# Editing a minibinder against a GFA family protein

The surface covered by this binder consists of several strands and the loops around them, with exposed hydrophobic side chains set among charged ones. It belongs to a GFA family protein from an Alphaproteobacteria bacterium. The binder has 66 residues and four helices.

Target sequence: MSHVYEGGCHCGTLRVQVTKSEPISRLIDCNCSICTKKGVLHAAVEDSEFSVLKGADKAVTYRFGSGAAQHNYCPDCGIHVFGHPRNSPDRYSVNARCLDDFRTILETAKVIPFDGENHPKDRQG

Starting binder sequence: GPEEDDYAWTFLNYMLDNADVDNLSAEEAAWYRRQARRAPRAVRRYARRMAPRNRRRVRRILRLIL

Structure prediction before any mutation:
Amino acid sequence: MSHVYEGGCHCGTLRVQVTKSEPISRLIDCNCSICTKKGVLHAAVEDSEFSVLKGADKAVTYRFGSGAAQHNYCPDCGIHVFGHPRNSPDRYSVNARCLDDFRTILETAKVIPFDGENHPKDRQG
Amino acid sequence: GPEEDDYAWTFLNYMLDNADVDNLSAEEAAWYRRQARRAPRAVRRYARRMAPRNRRRVRRILRLIL
Repeated sequence: MSHVYEGGCHCGTLRVQVTKSEPISRLIDCNCSICTKKGVLHAAVEDSEFSVLKGADKAVTYRFGSGAAQHNYCPDCGIHVFGHPRNSPDRYSVNARCLDDFRTILETAKVIPFDGENHPKDRQG
Repeated sequence: GPEEDDYAWTFLNYMLDNADVDNLSAEEAAWYRRQARRAPRAVRRYARRMAPRNRRRVRRILRLIL
């Protein structure tokens, strides 16, 4: 049974879909500087599980530090929707707060903290 | 234990998303090593369960840092 999640930014310009064989059960709460400023909870997703339904050609990319992580935002409303690591192009990190069913996901998902703020390159700002 | 498995999963996904294996500084490598050593058995166990492409990348990074 497939579990289909849709989501996107606030204004509707950027829309995405996540399709998983099992429900989303773990979210990453990284305390790194950029994740803290975004308020993001990460859902780890493979490229076969992810598609951009709308606005792929419009997403704005931000990189910092090593440049490995790609942060994709809606150009119109500024909401961070997903990351696409340069060194792992088959992976996406989806902002679970952007998924339409986010509150339902939180009923059963474990939110796992990760201490990214102590990474040597965290404060490149 | 279950908490170690959650940590290992989280750490491995963070590492795959954020580590530039070809350009790790010594300070970054030391930091990644410290994270892996918080649950070394769980990290190795979970790495073996990952999809083949992710498993190869994880092995490469772990060899550099451990």

All structures and binding outcomes here come from computational prediction, not measurement. Each design is made from and compared with the working design, the best so far, which at first is the starting binder.

## Helix 1 and the flanking contacts

Binder Thr10, in helix 1, rests against target Ile28, Ile112 and Phe114. The edit Thr10Ala performs about the same in silico and is not kept. Alanine retains only Phe114, which suggests that threonine's extra reach adds little.

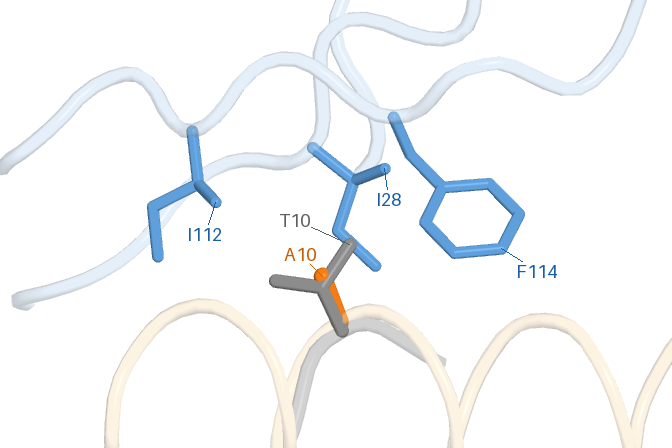
Thr10Ala beside target Ile28, Ile112 and Phe114, with the old side chain in gray, the new one in orange and target residues in blue. These views use one predicted model apiece and draw its polar contacts as dashes; a bond that most other predictions lack is treated as absent in the text.

Tyr32Gly removes a helix 2 ring that lies against target His119, and Asn54Gly removes a helix 4 amide that hydrogen-bonds to target Glu46. The design underperforms in silico. Gly32 has no lasting partner and Gly54 only grazes target Asp90. Lost contacts and glycine's tendency to loosen helices may both contribute.

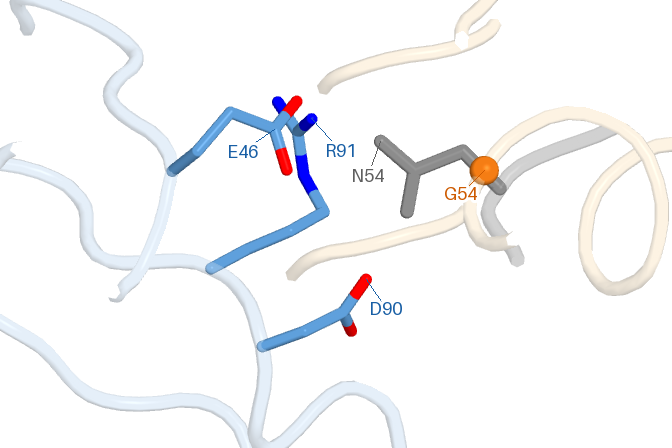
Asn54Gly near target Glu46, Asp90 and Arg91.

Next come Asp6Phe, Thr10Trp and Arg57His. Binder Asp6 forms salt bridges with target Arg26 and Lys110, Thr10 sits on the hydrophobic strands, and Arg57 hydrogen-bonds to the backbone of target Asn87. The result is roughly level with the working design, which stays. In a shifted pose, Phe6 meets target Arg26, Ile28, Ala44 and Ile112, Trp10 reaches target His42, and His57 disengages. New packing may offset the lost polar bonds.

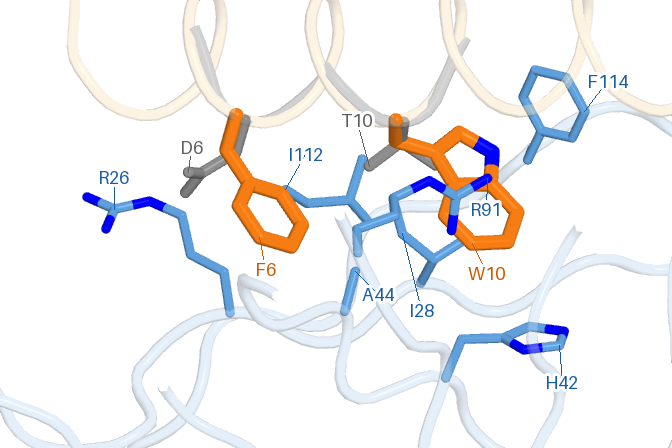
Asp6Phe and Thr10Trp by target Arg26, Ile28, His42 and Phe114, with the old binder laid onto the new pose.

Glu28Asp shortens a helix 2 residue lying along target His119, Pro120 and Lys121. With it come Val43Leu, away from the interface, and Asn54Asp, at the hydrogen bond to target Glu46. In silico, the design underperforms by a wide margin. Asp28 keeps its salt bridge to Lys121 but leaves the other two residues. Asp54 pairs with target Arg91 yet sits near the target's acidic Glu46 and Asp90, so repulsion may compound the lost packing.

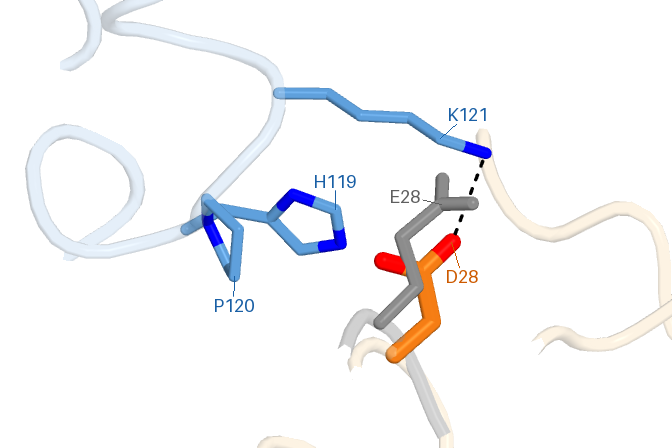
Glu28Asp against target His119, Pro120 and Lys121.

Asp5Gln, Leu16Arg and Asp17Pro all alter helix 1. Asp5 brushes target Arg26, Leu16 leans on target Arg91, and Asp17 forms a salt bridge with that arginine. This design underperforms heavily, and the binder cannot be placed reliably. Plausibly, proline distorts the helix and removes the bridge while Arg16 repels Arg91.

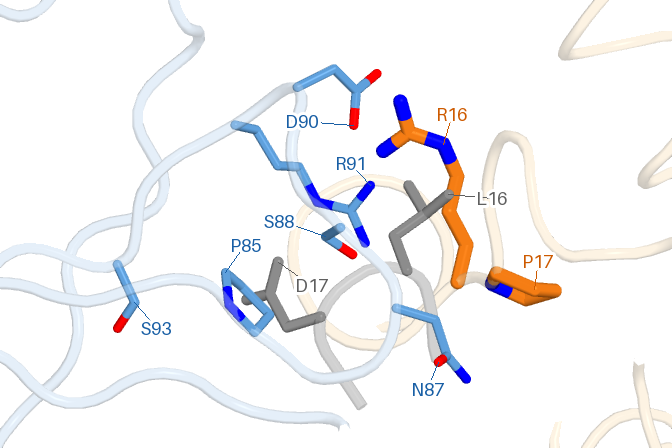
Leu16Arg and Asp17Pro near target Pro85, Ser88 and Arg91.

Asp6Gln neutralizes the partner of target Arg26 and Lys110, while Asn18Met replaces a residue that skims target Ser66, Ala68 and Ala69. The pair greatly underperforms in silico. Gln6 touches target Arg26 and Ile28 without salt bridges, and Met18 reaches target His119 and Lys121. Unlike phenylalanine, glutamine may offer too little packing to repay the lost charge, though Met18 could share the blame.

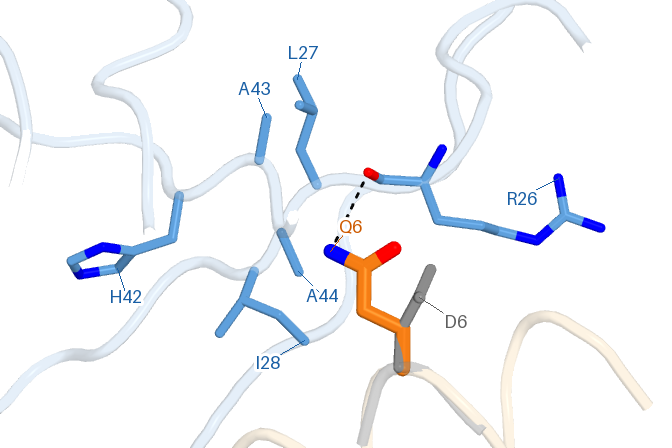
Asp6Gln by target Arg26, Ile28 and Ala44, with the old binder laid onto the new pose.

Tyr14Phe takes the hydroxyl off a ring nestled against target Cys30, Phe114 and His119, and Asn54Asp again replaces the hydrogen-bond partner of target Glu46. Together they underperform. Phe14 keeps the same neighbors, so the likelier cost is Asp54, once more near target Glu46 and Asp90 despite bridging to Arg91.

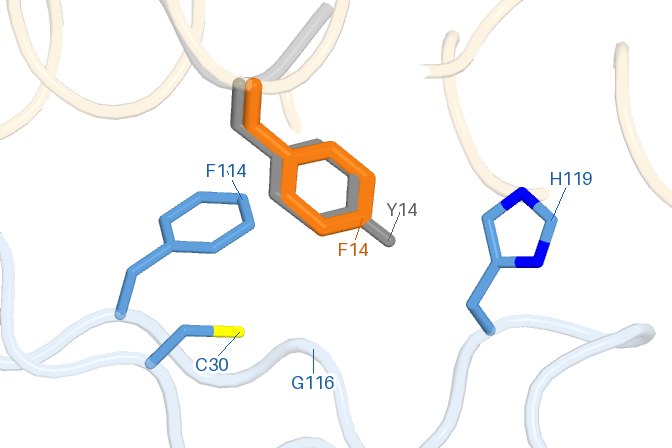
Tyr14Phe among target Cys30, Phe114, Gly116 and His119.

Trp9Tyr, Thr10Ala and Asn13Gln reshape the face of helix 1. Trp9 covers target Arg26, Ile28, Ala44 and Ile112, Thr10 shares those isoleucines, and Asn13 hydrogen-bonds to target Arg91. Performance in silico is essentially unchanged, and none is carried forward. Tyr9 holds only Arg26 and Ile28, Ala10 touches target Ile28 and Phe114, and Gln13 keeps the hydrogen bond. A smaller ring seems adequate in this company.

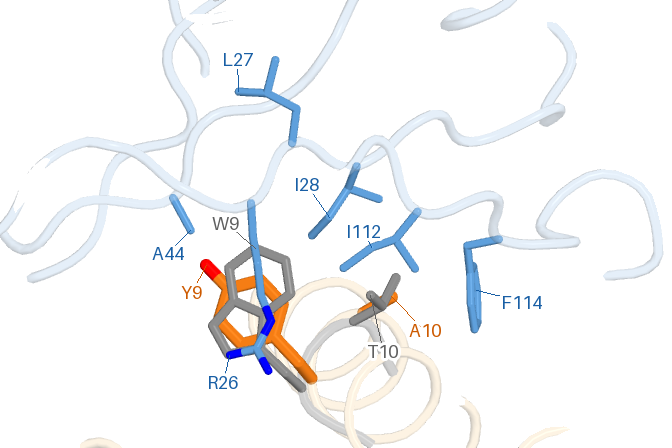
Trp9Tyr and Thr10Ala over target Arg26, Ile28, Ile112 and Phe114.

## Around target Arg26 and the strands

Tyr46Glu puts an acid in helix 3, where the tyrosine makes only glancing contact with target Arg26. The design outperforms in silico and becomes the working design. Binder Glu46 forms a salt bridge with Arg26, and binder Asn13 gains contact with target Ile28. Charge pairing is the probable benefit.

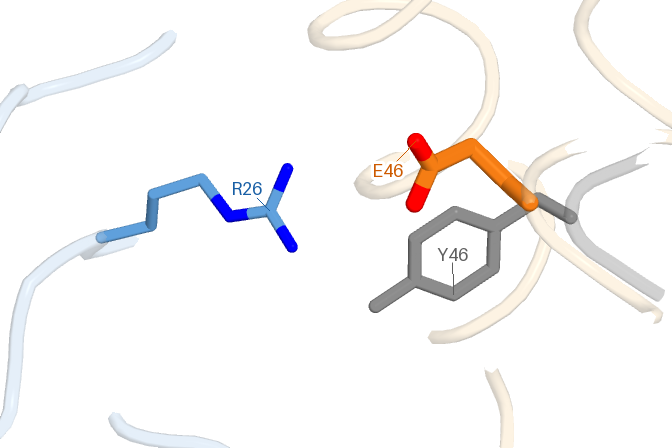
Tyr46Glu beside target Arg26.

Trp9Glu, Glu46Tyr and Asn54Asp replace, respectively, the ring over target Ile28 and Ile112, the new bridge to target Arg26 and the hydrogen bond to target Glu46. The combination underperforms severely. No trustworthy pose emerges, so contacts cannot explain it, although an acid is a poor chemical match for isoleucines.

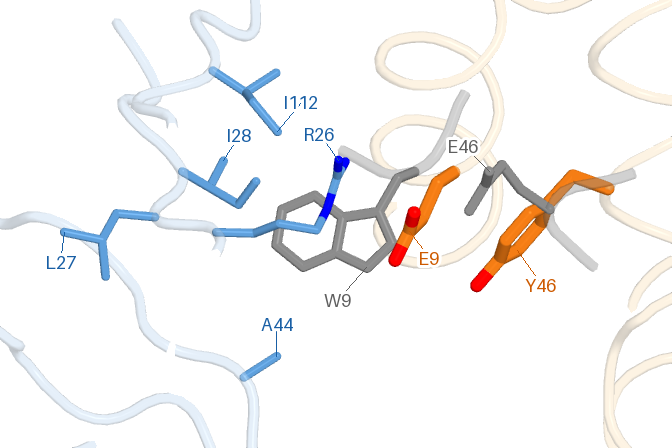
Trp9Glu and Glu46Tyr near target Arg26, Ile28 and Ile112.

Trp9Glu removes the same ring, now alongside Ala51Ser and Arg53Lys. Ala51, in a binder loop, lightly meets target Glu46, and Arg53 lies against target Asp90. This design underperforms by far in silico. Glu9 bridges to target Arg26, Lys53 bridges to Asp90, and Ser51 has no stable contact. The salt bridges apparently cannot make up for lost packing, notably that of Trp9.

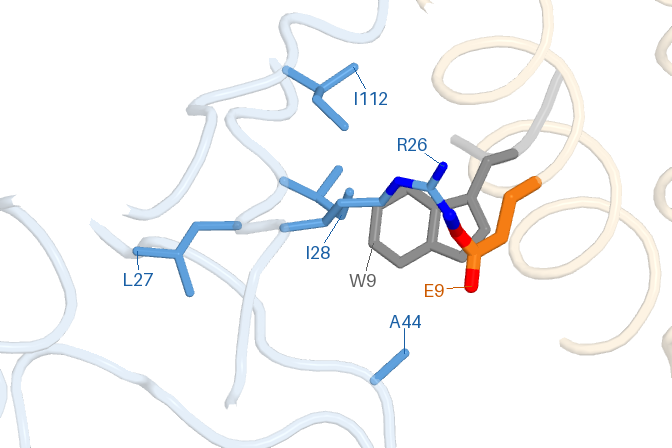
Trp9Glu by target Arg26, Ile28, Ala44 and Ile112.

Asp6Arg reverses the charge facing target Arg26 and Lys110, and Glu28Val removes the acid paired with target Lys121. The design underperforms sharply, with no dependable placement on the target. Repulsion at position 6 and a lost salt bridge at position 28 are reasonable guesses.

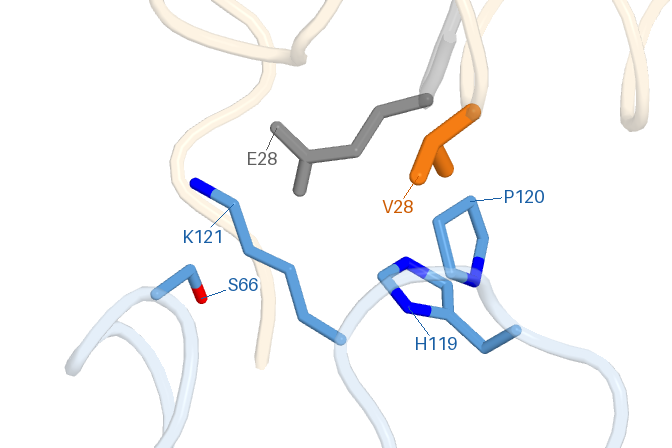
Glu28Val near target His119, Pro120 and Lys121, with the variant laid onto the earlier design's pose.

Asp6Ile, Ala51Val and Arg53Met put hydrophobic side chains at positions facing target Arg26 and Lys110, Glu46, and Asp90, respectively. In silico, they underperform substantially. Ile6 moves to target Ile28 and Ala44, Val51 finds target Pro89, and Met53 loses touch. Binder Leu16 and Asp17 also lose loop contacts, suggesting that helix 1 sits less well.

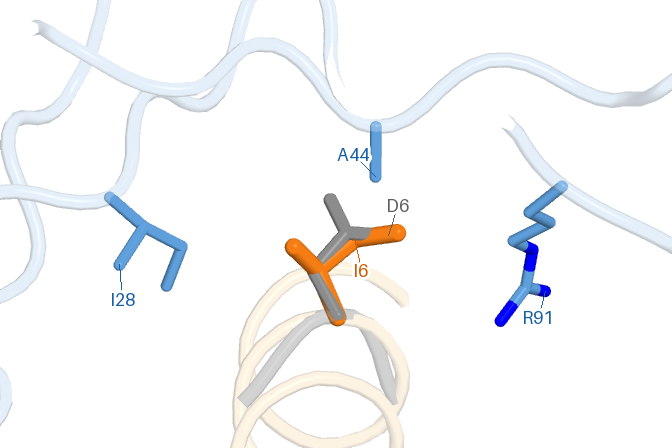
Asp6Ile with target Ile28, Ala44 and Arg91, the old binder laid onto the new pose.

## Target Arg91 and its surroundings

Asn13Tyr replaces the amide bonded to target Arg91, Tyr14Trp enlarges the ring by target Cys30, and Glu46Asp shortens the acid paired with target Arg26. The design underperforms in silico. Tyr13 lies against target Ala44 and Arg91 without the hydrogen bond, while Trp14 keeps tyrosine's neighbors. Asp46 loses the bridge, probably for lack of reach.

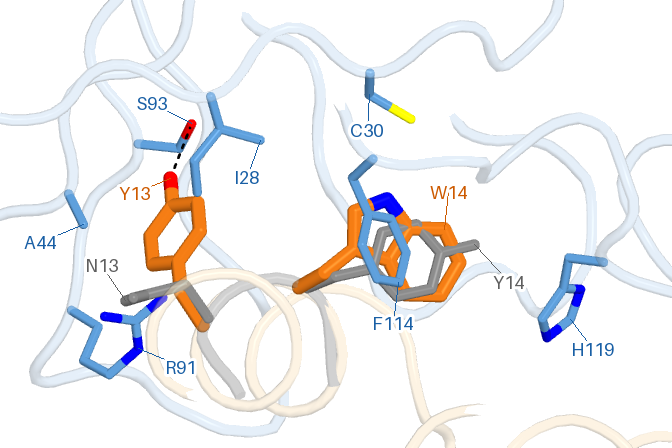
Tyr14Trp and Asn13Tyr among target Cys30, Arg91, Phe114 and His119.

Asn13Asp adds a charge beside target Arg91, while Glu46Gln removes the one facing target Arg26. This exchange underperforms the working design. Asp13 gains a salt bridge to Arg91, but Gln46 drifts out of contact, consistent with binder position 46 needing charge as well as length.

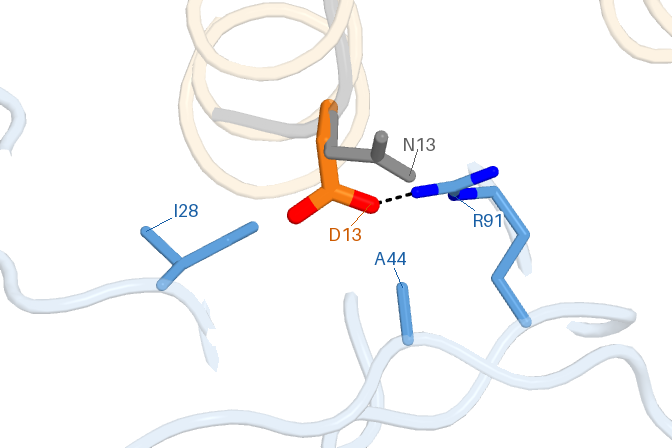
Asn13Asp near target Ile28, Ala44 and Arg91.

## The hydrophobic patch and neighboring loops

Thr10Ala again trims the residue over target Ile28, Ile112 and Phe114, this time with Ala51Pro in the loop that grazes target Glu46. The design outperforms in silico, and both edits are kept. Ala10 touches Phe114, and Pro51 settles against target Glu46. Since Thr10Ala alone is neutral in the starting binder, proline is the likelier contributor, perhaps by stiffening the loop.

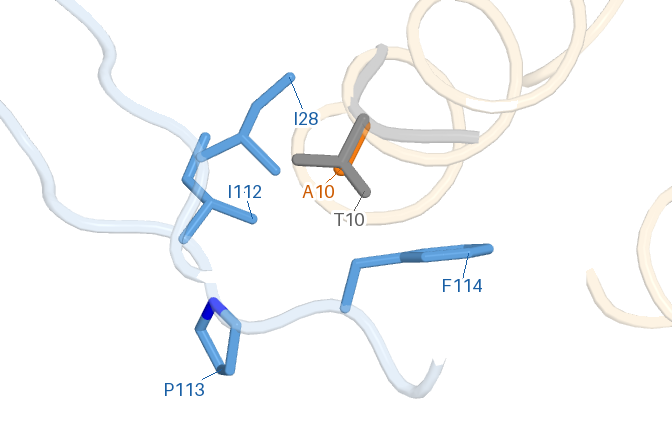
Thr10Ala over target Ile28, Ile112, Pro113 and Phe114.

Trp9Glu takes the ring off target Arg26, Ile28 and Ile112, and Glu28Ser shortens the side chain along target His119, Pro120 and Lys121. The design underperforms by a large margin. Ser28 scarcely reaches its loop. Glu9 leaves the isoleucines and pairs with Arg26 while binder Glu46 loses its bridge, so the acids may compete for one arginine.

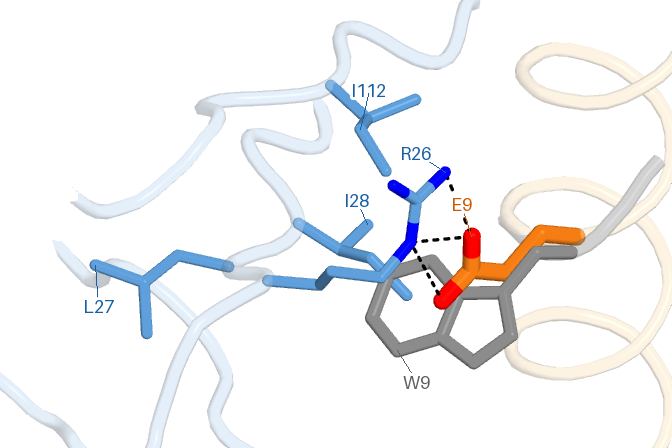
Trp9Glu beside target Arg26, Leu27, Ile28 and Ile112.

Tyr7Lys, Trp31Tyr and Gln35His span helices 1 and 2. Tyr7 and Trp31 both touch target Phe114, Trp31 also hydrogen-bonds to the backbone of target Asn118, and Gln35 has no regular partner. The set outperforms in silico and is carried forward. Tyr31 preserves tryptophan's packing but bonds to the backbone of target Asp115. His35 meets Phe114 as Lys7 leaves it, and binder Tyr32 loses its packing against target His119. Helix 2 may fit this loop better, though no single edit can be credited.

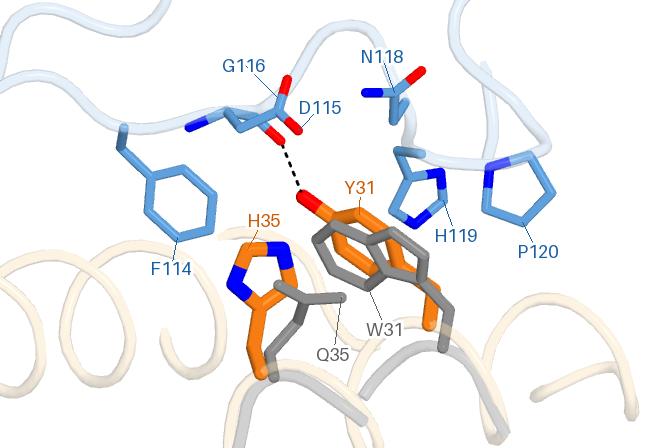
Trp31Tyr and Gln35His along target Phe114, Asp115, Asn118, His119 and Pro120.

## The whole interface

The best design carries Tyr7Lys, Thr10Ala, Trp31Tyr, Gln35His, Tyr46Glu and Ala51Pro. It far outperforms the starting binder in silico, and its interface is predicted with confidence.

Final binder sequence: GPEEDDKAWAFLNYMLDNADVDNLSAEEAAYYRRHARRAPRAVRREARRMPPRNRRRVRRILRLIL

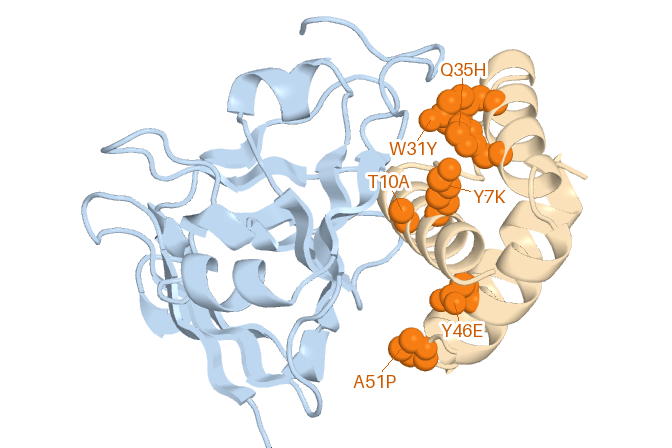
The final complex, with the target in pale blue, the binder in pale orange and side chains that differ from the start as orange spheres.

The predictions favor aromatic cover for the target's hydrophobic surface: a ring at binder position 9 over target Ile28, and rings at 11, 14 and 31 around target Phe114. Alanine suffices at binder position 10. Proline at 51 and the combination of Lys7, Tyr31 and His35 are also favored.

Around this center, they favor binder acids facing target bases: Asp6 with Arg26 and Lys110, Asp17 with Arg91, Glu28 with Lys121, and Glu46 with Arg26. Only the last is tested alone, and Asp6 can give way to phenylalanine in one shifted pose. Toward the target's acidic Glu46 and Asp90, the preferred binder residues are neutral Asn54 and basic Arg53.

Judging from combined edits, the changes to avoid in the binder are an acid at 9 or 54, a shorter side chain at 28, a shorter or neutral one at 46, glutamine, isoleucine or arginine at 6, and glycine or proline within the contacting helices.